Designing a minibinder against a Lingula unguis sarcoplasmic calcium-binding protein-like target

Target, the sarcoplasmic calcium-binding protein-like sequence: MSASAPYPEFWVRKMRSVFVMFDHDLDGVVKKNDFVDFCIARAKCLLKQEQIDTFKDQINNAWDYFWAGPEKRVNVTLRDCIYNHARTFREPTFQEEQRKWLYVYFDTVADKNGHGYITRKEYEEFLGLFGVHPLSVPPSFEALDTDGDGQISKEEFVNAAVGFFCCTADTPAKLFMGPFLA

Starting binder: MSKELKERLGVILDGAIIKPEDAREEYRSLSEEERRQVRDAIDERLETAELLSPGQRKVLERARKIIREVDA

A model of the two together, with the target as the first chain:
């Protein structure tokens, strides 16, 4: 059976790309505890303690709101992942919750000195939380750093995330979560 | 690769995640030229596999195995 869905094809490819990042055994299922525990284990290697505590709340909220869906799933198939993220096309507040999550992450975890931007190193830490290899980061950073000043503003960061998760066009924002699968 | 063929590659990758027979059927339905382009796209991506997540690498490797079995 084809896995075709009523959703825009390029957007589906982005959701597949992020799904397989977390389906570490590639059995077609992302489990809540594996998702949360994986990211927290990364956070313990990459972040200071006060950021780790904030990030624990953040990653649980990301699962509960964006991955689990209304059925409060603890096991998410690729089809569930696509369906639940497709709420961005159907629910007026879904994209706003995405933006809120990213603003909180940026302000409380990423931007350590409150300057309103994050460095390449801070962006590398962000992607590292999700298992992206540091050598994969430069193309993603360049895609987000549109004015080439070596810094990503909060608005660039959030707009790139919205471009990845919530939009259908093939743009550089496809690299927001690191390498794009295909 | 055309937009249409990129979409069909997506079907092959979905099958590699969920149900290998779906990937085989989609690949079988491709012309010889389309099959070549799919093989080349997967092989090219795997040339820098160390830059992919483990899951991304694994799905491409599985897809490559499936399509090679069809070609055999």
């Amino acid at each position: 059976m084809s896995a075709s869905a009523p959703y825009p094809e390029f957007w589906v490819r982005k959701m597949r790309s992020v799904f397989v990042m977390f389906d570490h055994d590639l059995d077609g299922v992302v489990k809540k505890n594996d998702f949360v525990d994986f990211c927290i284990a990364r956070a313990k290697c990459l972040l200071k303690q006060e950021q780790i505590d904030t990030f624990k709340d953040q990653i649980n909220n990301a699962w509960d709101y964006f991955w689990a869906g209304p059925e409060k799933r603890v096991n998410v198939t690729l089809r569930d992942c696509i369906y639940n993220h497709a709420r961005t096309f159907r629910e007026p507040t879904f994209q706003e919750e995405q933006r809120k999550w990213l603003y909180v992450y940026f302000d409380t975890v990423a931007d350590k000195n409150g300057h309103g931007y994050i460095t390449r190193k801070e962006y590398e830490e962000f992607l590292g939380l999700f298992g992206v290899h540091p050598l994969s980061v430069p193309p993603s950073f360049e895609a987000l750093d549109t004015d080439g000043d070596g810094q990503i503003s909060k608005e660039e960061f959030v707009n790139a995330a919205v471009g990845f998760f919530c939009c259908t066009a093939d743009t550089p924002a496809k690299l927001f979560m690191g390498p794009f699968l295909a | 690769m055309s937009k249409e063929l990129k979409e069909r590659l997506g079907v092959i990758l979905d099958g590699a995640i969920i149900k290998p027979e779906d990937a085989r059927e989609e690949y079988r339905s491709l012309s010889e030229e389309e099959r070549r382009q799919v093989r080349d796209a997967i092989d090219e991506r795997l040339e820098t596999a160390e830059l992919l997540s483990p899951g991304q690498r694994k799905v491409l490797e599985r897809a490559r195995k499936i399509i090679r079995e069809v070609d055999a």

Every structure and every effect on binding described here is a computed prediction, not a measurement.

Step 1. What does Ser53→Asp do in a loop of the starting binder, the initial reference? Result: Predicted binding is much weaker. Ser53 grazes target Met21, whereas with Asp the complex cannot be modelled reliably. A charge may be poorly tolerated beside this nonpolar side chain.

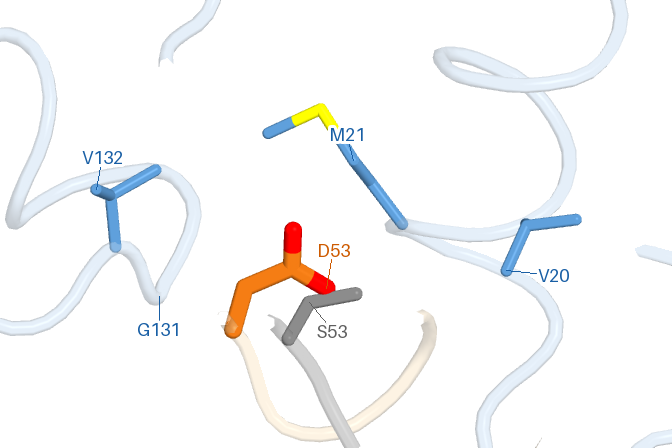
Ser53→Asp near target Val20 and Met21, with the old side chain gray, the new one orange and target residues blue. Here and below, any dashes link polar atoms that lie close in one sampled model; the text counts only contacts that most of the models share.

Step 2. How does Leu13→Tyr fare in binder helix 1? Result: It underperforms in silico. Leu13 only brushes target Arg16, Leu181 and Ala182. Tyr rests against the latter two, but binder Arg45 loses its hydrogen bond to the Leu181 backbone, so the larger ring may gain contact at a neighbor's expense.

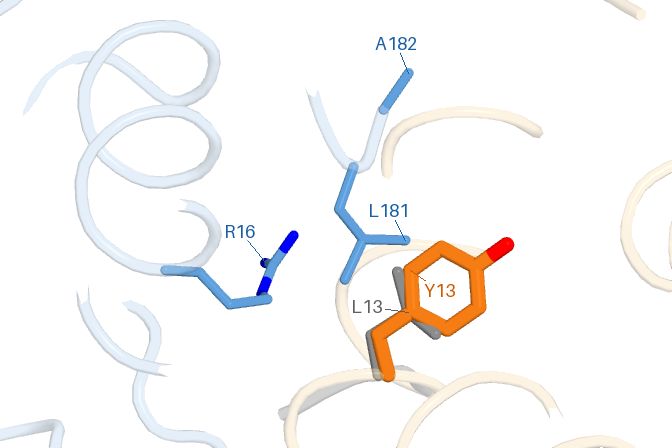
Leu13→Tyr with target Arg16, Leu181 and Ala182.

Step 3. What follows from Arg45→Tyr in binder helix 3? Result: The modelled interface deteriorates sharply. Arg45 hydrogen-bonds to the backbone of target Phe180 and Leu181, and with Tyr no dependable binding arrangement emerges. The ring probably cannot replace arginine's flexible reach and multiple hydrogen-bond donors.

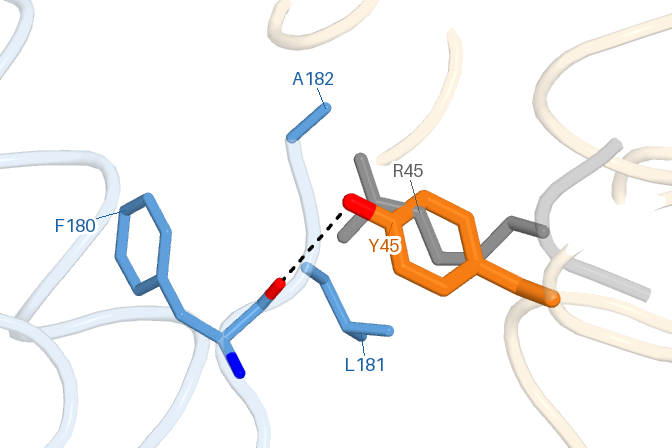
Arg45→Tyr with target Phe180, Leu181 and Ala182.

Step 4. What is the effect of Lys3→Asp, near the start of binder helix 1? Result: Predicted affinity increases, and this design becomes the reference. Neither residue touches the target consistently, so contacts do not explain the gain. One possibility is stabilization of the helix, since acidic residues generally suit a helix's first turn.

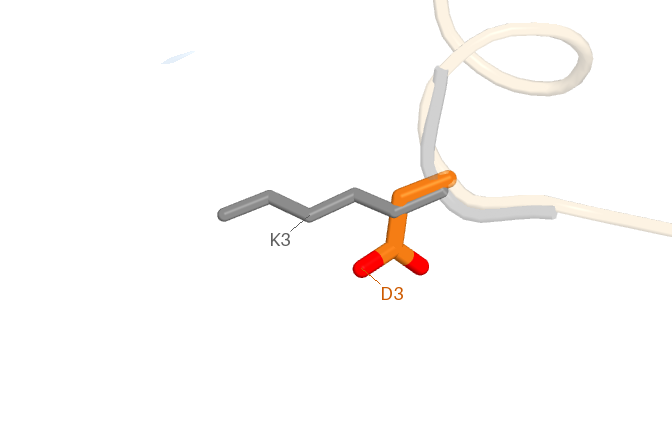
Lys3→Asp, with no target residue close enough to draw.

Step 5. How does Val59→Leu compare in binder helix 4? Result: The swap is predicted to be neutral and is not kept. Val59 lies against target Leu26 and Leu181, while Leu retains only Leu26. Hydrogen bonds from binder Arg45 to the target Leu181 backbone and from binder Gln56 to target Ser17 also disappear. The contacts do not show why these losses are tolerated.

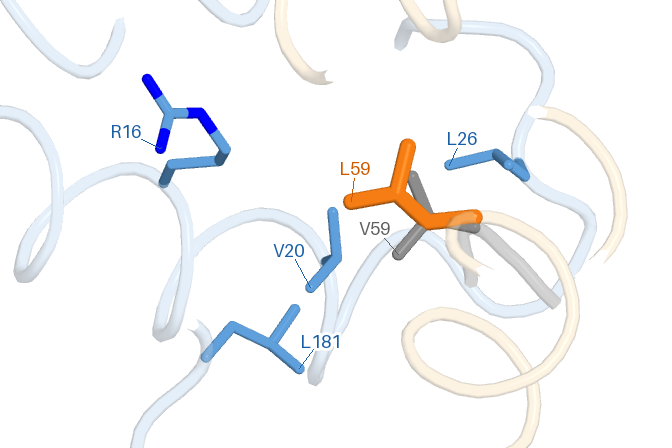
Val59→Leu with target Val20, Leu26 and Leu181.

Step 6. What happens with Lys6→Glu in binder helix 1? Result: The design underperforms by a wide margin in silico. Lys6 lies along target Arg13. Glu might be expected to pair with that arginine, yet it makes no lasting target contact, and binder Arg45 loses its bond to the target Leu181 backbone. Lysine's longer hydrocarbon stem may matter more here than opposite charge.

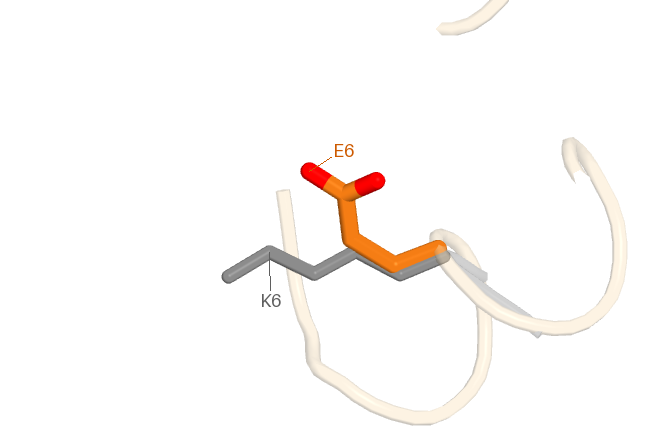
Lys6→Glu, with the old binder laid onto the new pose and no target residue close enough to draw.

Step 7. What comes of Arg62→Glu in binder helix 4? Result: Predicted affinity decreases steeply. Arg62 both leans on target Leu26 and hydrogen-bonds to its backbone; with Glu, the binder's placement becomes uncertain. A carboxylate cannot donate that bond and may be repelled by the aspartates flanking Leu26.

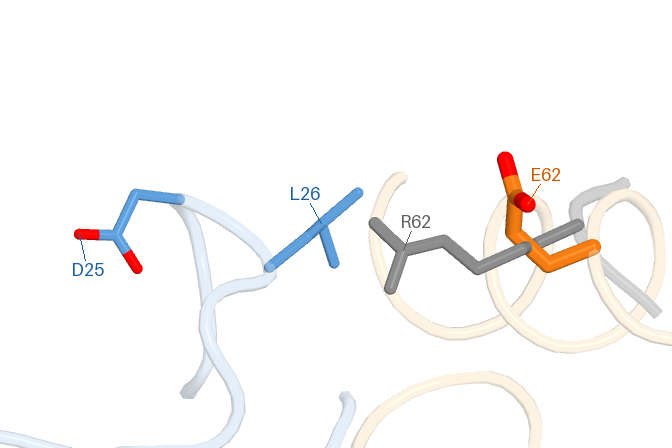
Arg62→Glu with target Asp25 and Leu26.

Step 8. How does Arg45→Met play out in binder helix 3? Result: It is predicted to be strongly deleterious. In the reference, Arg45 hydrogen-bonds to the target Leu181 backbone, but the Met variant yields no credible complex. Met is long and flexible yet has no side-chain donor. Together with step 3, this suggests that arginine's charged, hydrogen-bonding tip is what counts.

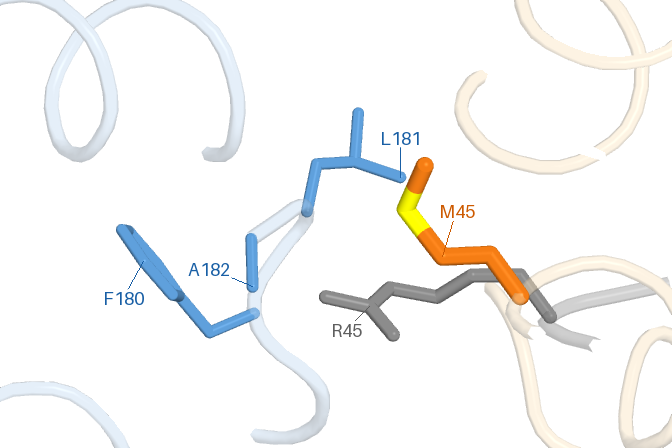
Arg45→Met with target Phe180, Leu181 and Ala182.

Step 9. What does Ile17→Arg do in binder helix 1? Result: The modelled interface deteriorates greatly. Ile17 nestles against target Arg16 and Val20, whereas the Arg variant cannot be positioned with any certainty. It likely sacrifices hydrophobic contact while bringing a positive charge close to target Arg16.

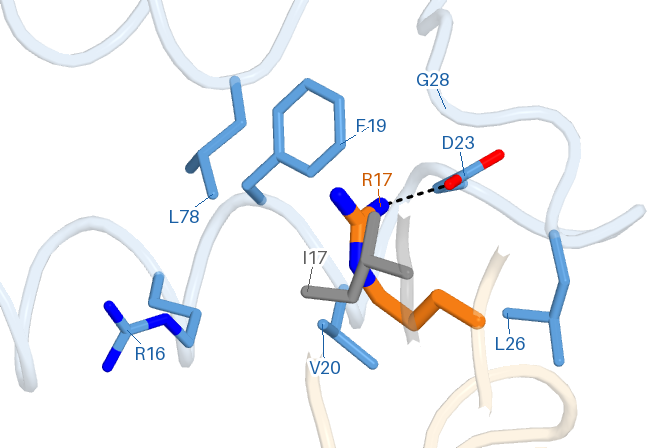
Ile17→Arg with target Arg16, Phe19, Val20 and Leu78.

Step 10. What is the outcome of Ala16→Lys in binder helix 1? Result: Predicted binding is far weaker. Ala16 has no regular partner on the target, yet with Lys no reliable complex forms in the model. No lost contact accounts for this, though a long, charged side chain might crowd the interface or disturb the binder's fold.

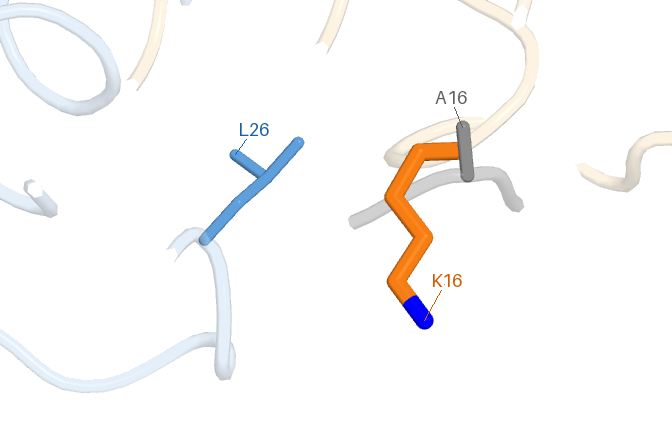
Ala16→Lys near target Leu26.

Step 11. Where does Ile17→His, in binder helix 1, lead? Result: It underperforms severely in silico. Isoleucine's fit against target Arg16 and Val20 gives way to an ill-defined binding mode. Since both Arg and the mostly uncharged His fare badly, charge alone is an unlikely explanation; the site appears to prefer a branched, nonpolar side chain.

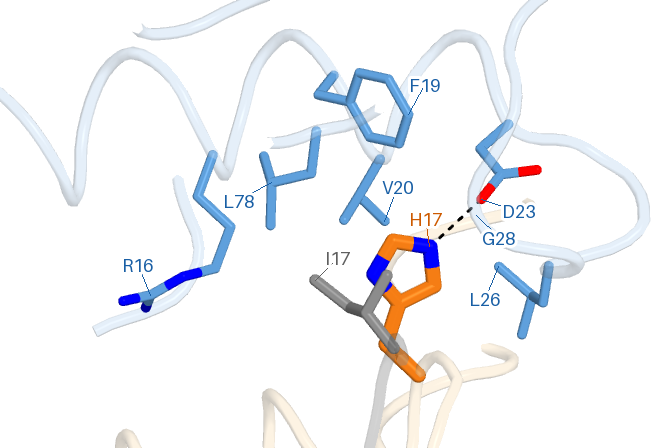
Ile17→His with target Arg16, Phe19, Val20 and Leu78.

Step 12. How does Pro20→Ser fare in the binder loop after helix 1? Result: The modelled interface improves, and the swap joins Asp3 in the reference. Neither Pro nor Ser stays in contact with the target, but helix 1 changes its contacts. Binder Leu13 now rests on target Arg16, and binder Asp14 meets target Leu78. Meanwhile binder Ile18 leaves Leu78, and binder Gly10 loses its backbone hydrogen bond to Arg16. Removing proline's rigid ring may let the helix settle differently.

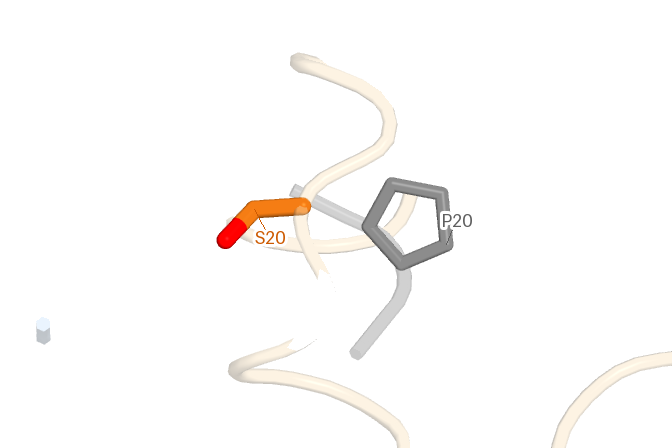
Pro20→Ser, with no target residue near enough to show.

Step 13. What follows from Leu13→Glu in binder helix 1? Result: The predicted effect is highly deleterious. Leu13 lies against target Arg16, and although Glu could in principle form a salt bridge there, the modelled complex becomes unreliable. Taken with the Tyr result, this points to a preference for a medium-sized nonpolar side chain.

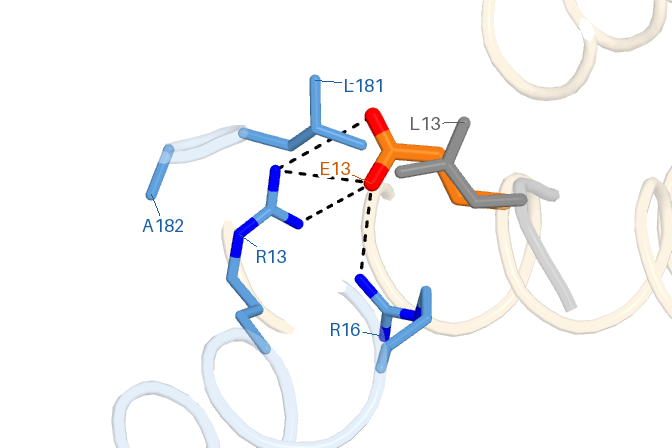
Leu13→Glu with target Arg13, Arg16, Leu181 and Ala182.

Step 14. What happens with Leu51→Glu in the binder loop before helix 4? Result: Predicted affinity decreases sharply. Leu51 sits against target Ser136. Glu51 hydrogen-bonds to that serine through its own backbone, and binder Gln56 gains a bond to the target Ser17 backbone. These additions do not explain the decline, which may reflect the cost of putting a charge where a hydrophobic side chain sat.

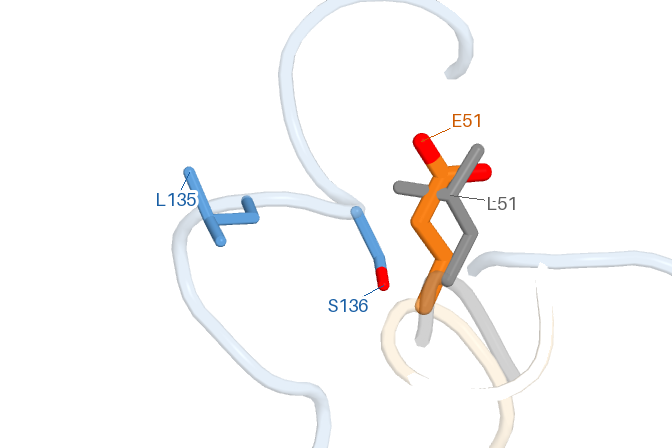
Leu51→Glu with target Leu135 and Ser136.

Step 15. What is the effect of Ile18→Glu at the end of binder helix 1? Result: The swap is predicted to be beneficial and enters the reference alongside Asp3 and Ser20. Ile18 only skims target Gly28, while Glu lightly touches target Leu78 and Arg79. Binder Val59 gains contact with target Val20, and binder Ile17 loses contact with target Leu26. An acid may suit this edge position near Arg79, although no salt bridge appears.

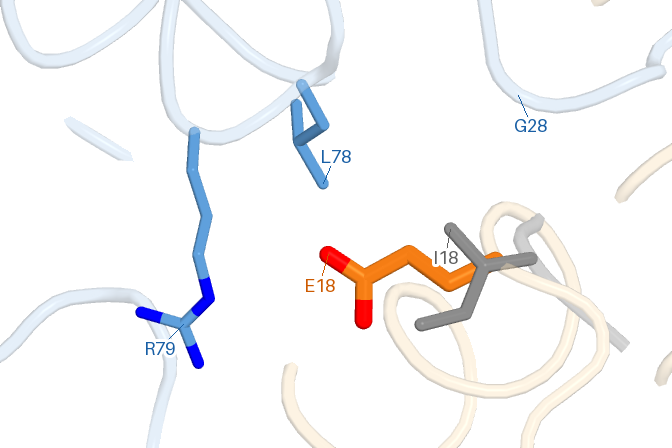
Ile18→Glu with target Gly28, Leu78 and Arg79.

Step 16. How does Leu51→Gln compare in the binder loop before helix 4? Result: Predicted binding is weaker. Leu51 now rests on target Leu135, whereas Gln only brushes His133, Leu135 and Pro179 of the target. Binder Lys58 also loses its hydrogen bond to the target His24 backbone. With step 14, this suggests that polarity is costly here and negative charge more so.

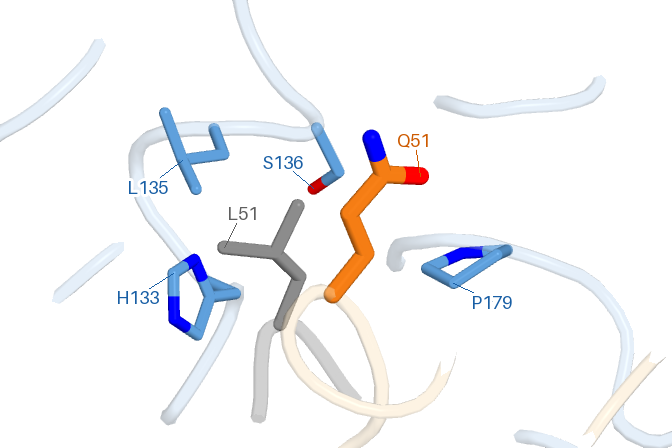
Leu51→Gln with target His133, Leu135, Ser136 and Pro179.

The best design overall carries Lys3→Asp, Pro20→Ser and Ile18→Glu. It far outperforms the starting binder in silico, and its interface is predicted with confidence.

Final binder: MSDELKERLGVILDGAIEKSEDAREEYRSLSEEERRQVRDAIDERLETAELLSPGQRKVLERARKIIREVDA

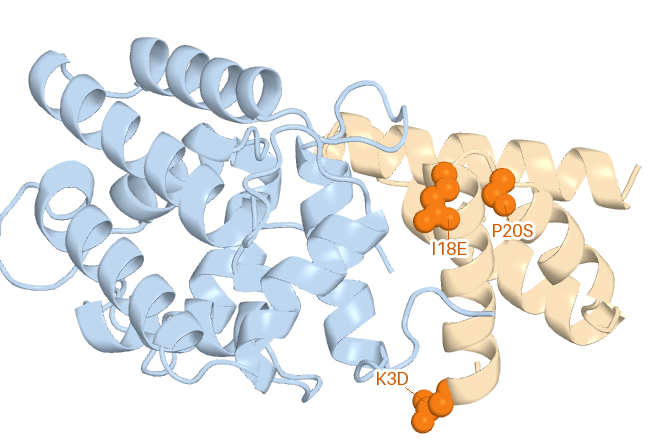
The final complex, with the target pale blue, the binder pale orange and side chains that differ from the start as orange spheres.

What does this target want from a binder? The predictions favor nonpolar side chains at binder Ile17, against target Arg16, Phe19, Val20 and Leu78; at Leu13, against target Arg16; and at Leu51, against target Leu135. Binder Val59 covers target Val20, Leu26 and Leu181, with Leu serving about equally well, and binder Leu60 also meets Leu181.

They also favor long hydrogen-bond donors facing the target's loop backbone: binder Arg45 at Phe180 and Leu181, and binder Arg62 at Leu26. Binder Lys58 bonds to the target His24 backbone, binder Gln56 to target Ser17 and the Pro179 backbone, and binder Asp14 forms a salt bridge with target Arg16, though these binder positions remain untested.

The modelled outcomes argue against polar or charged replacements at binder positions 13, 17 and 51, against giving up either anchoring arginine, and against Lys at 16 or Asp at 53. Glu at binder positions 6 and 13 shows that a nearby target arginine is not reason enough to add an acid. The predicted gains come from the binder's periphery, where Asp3, Glu18 and Ser20 make little or no target contact and leave the central side chains unchanged.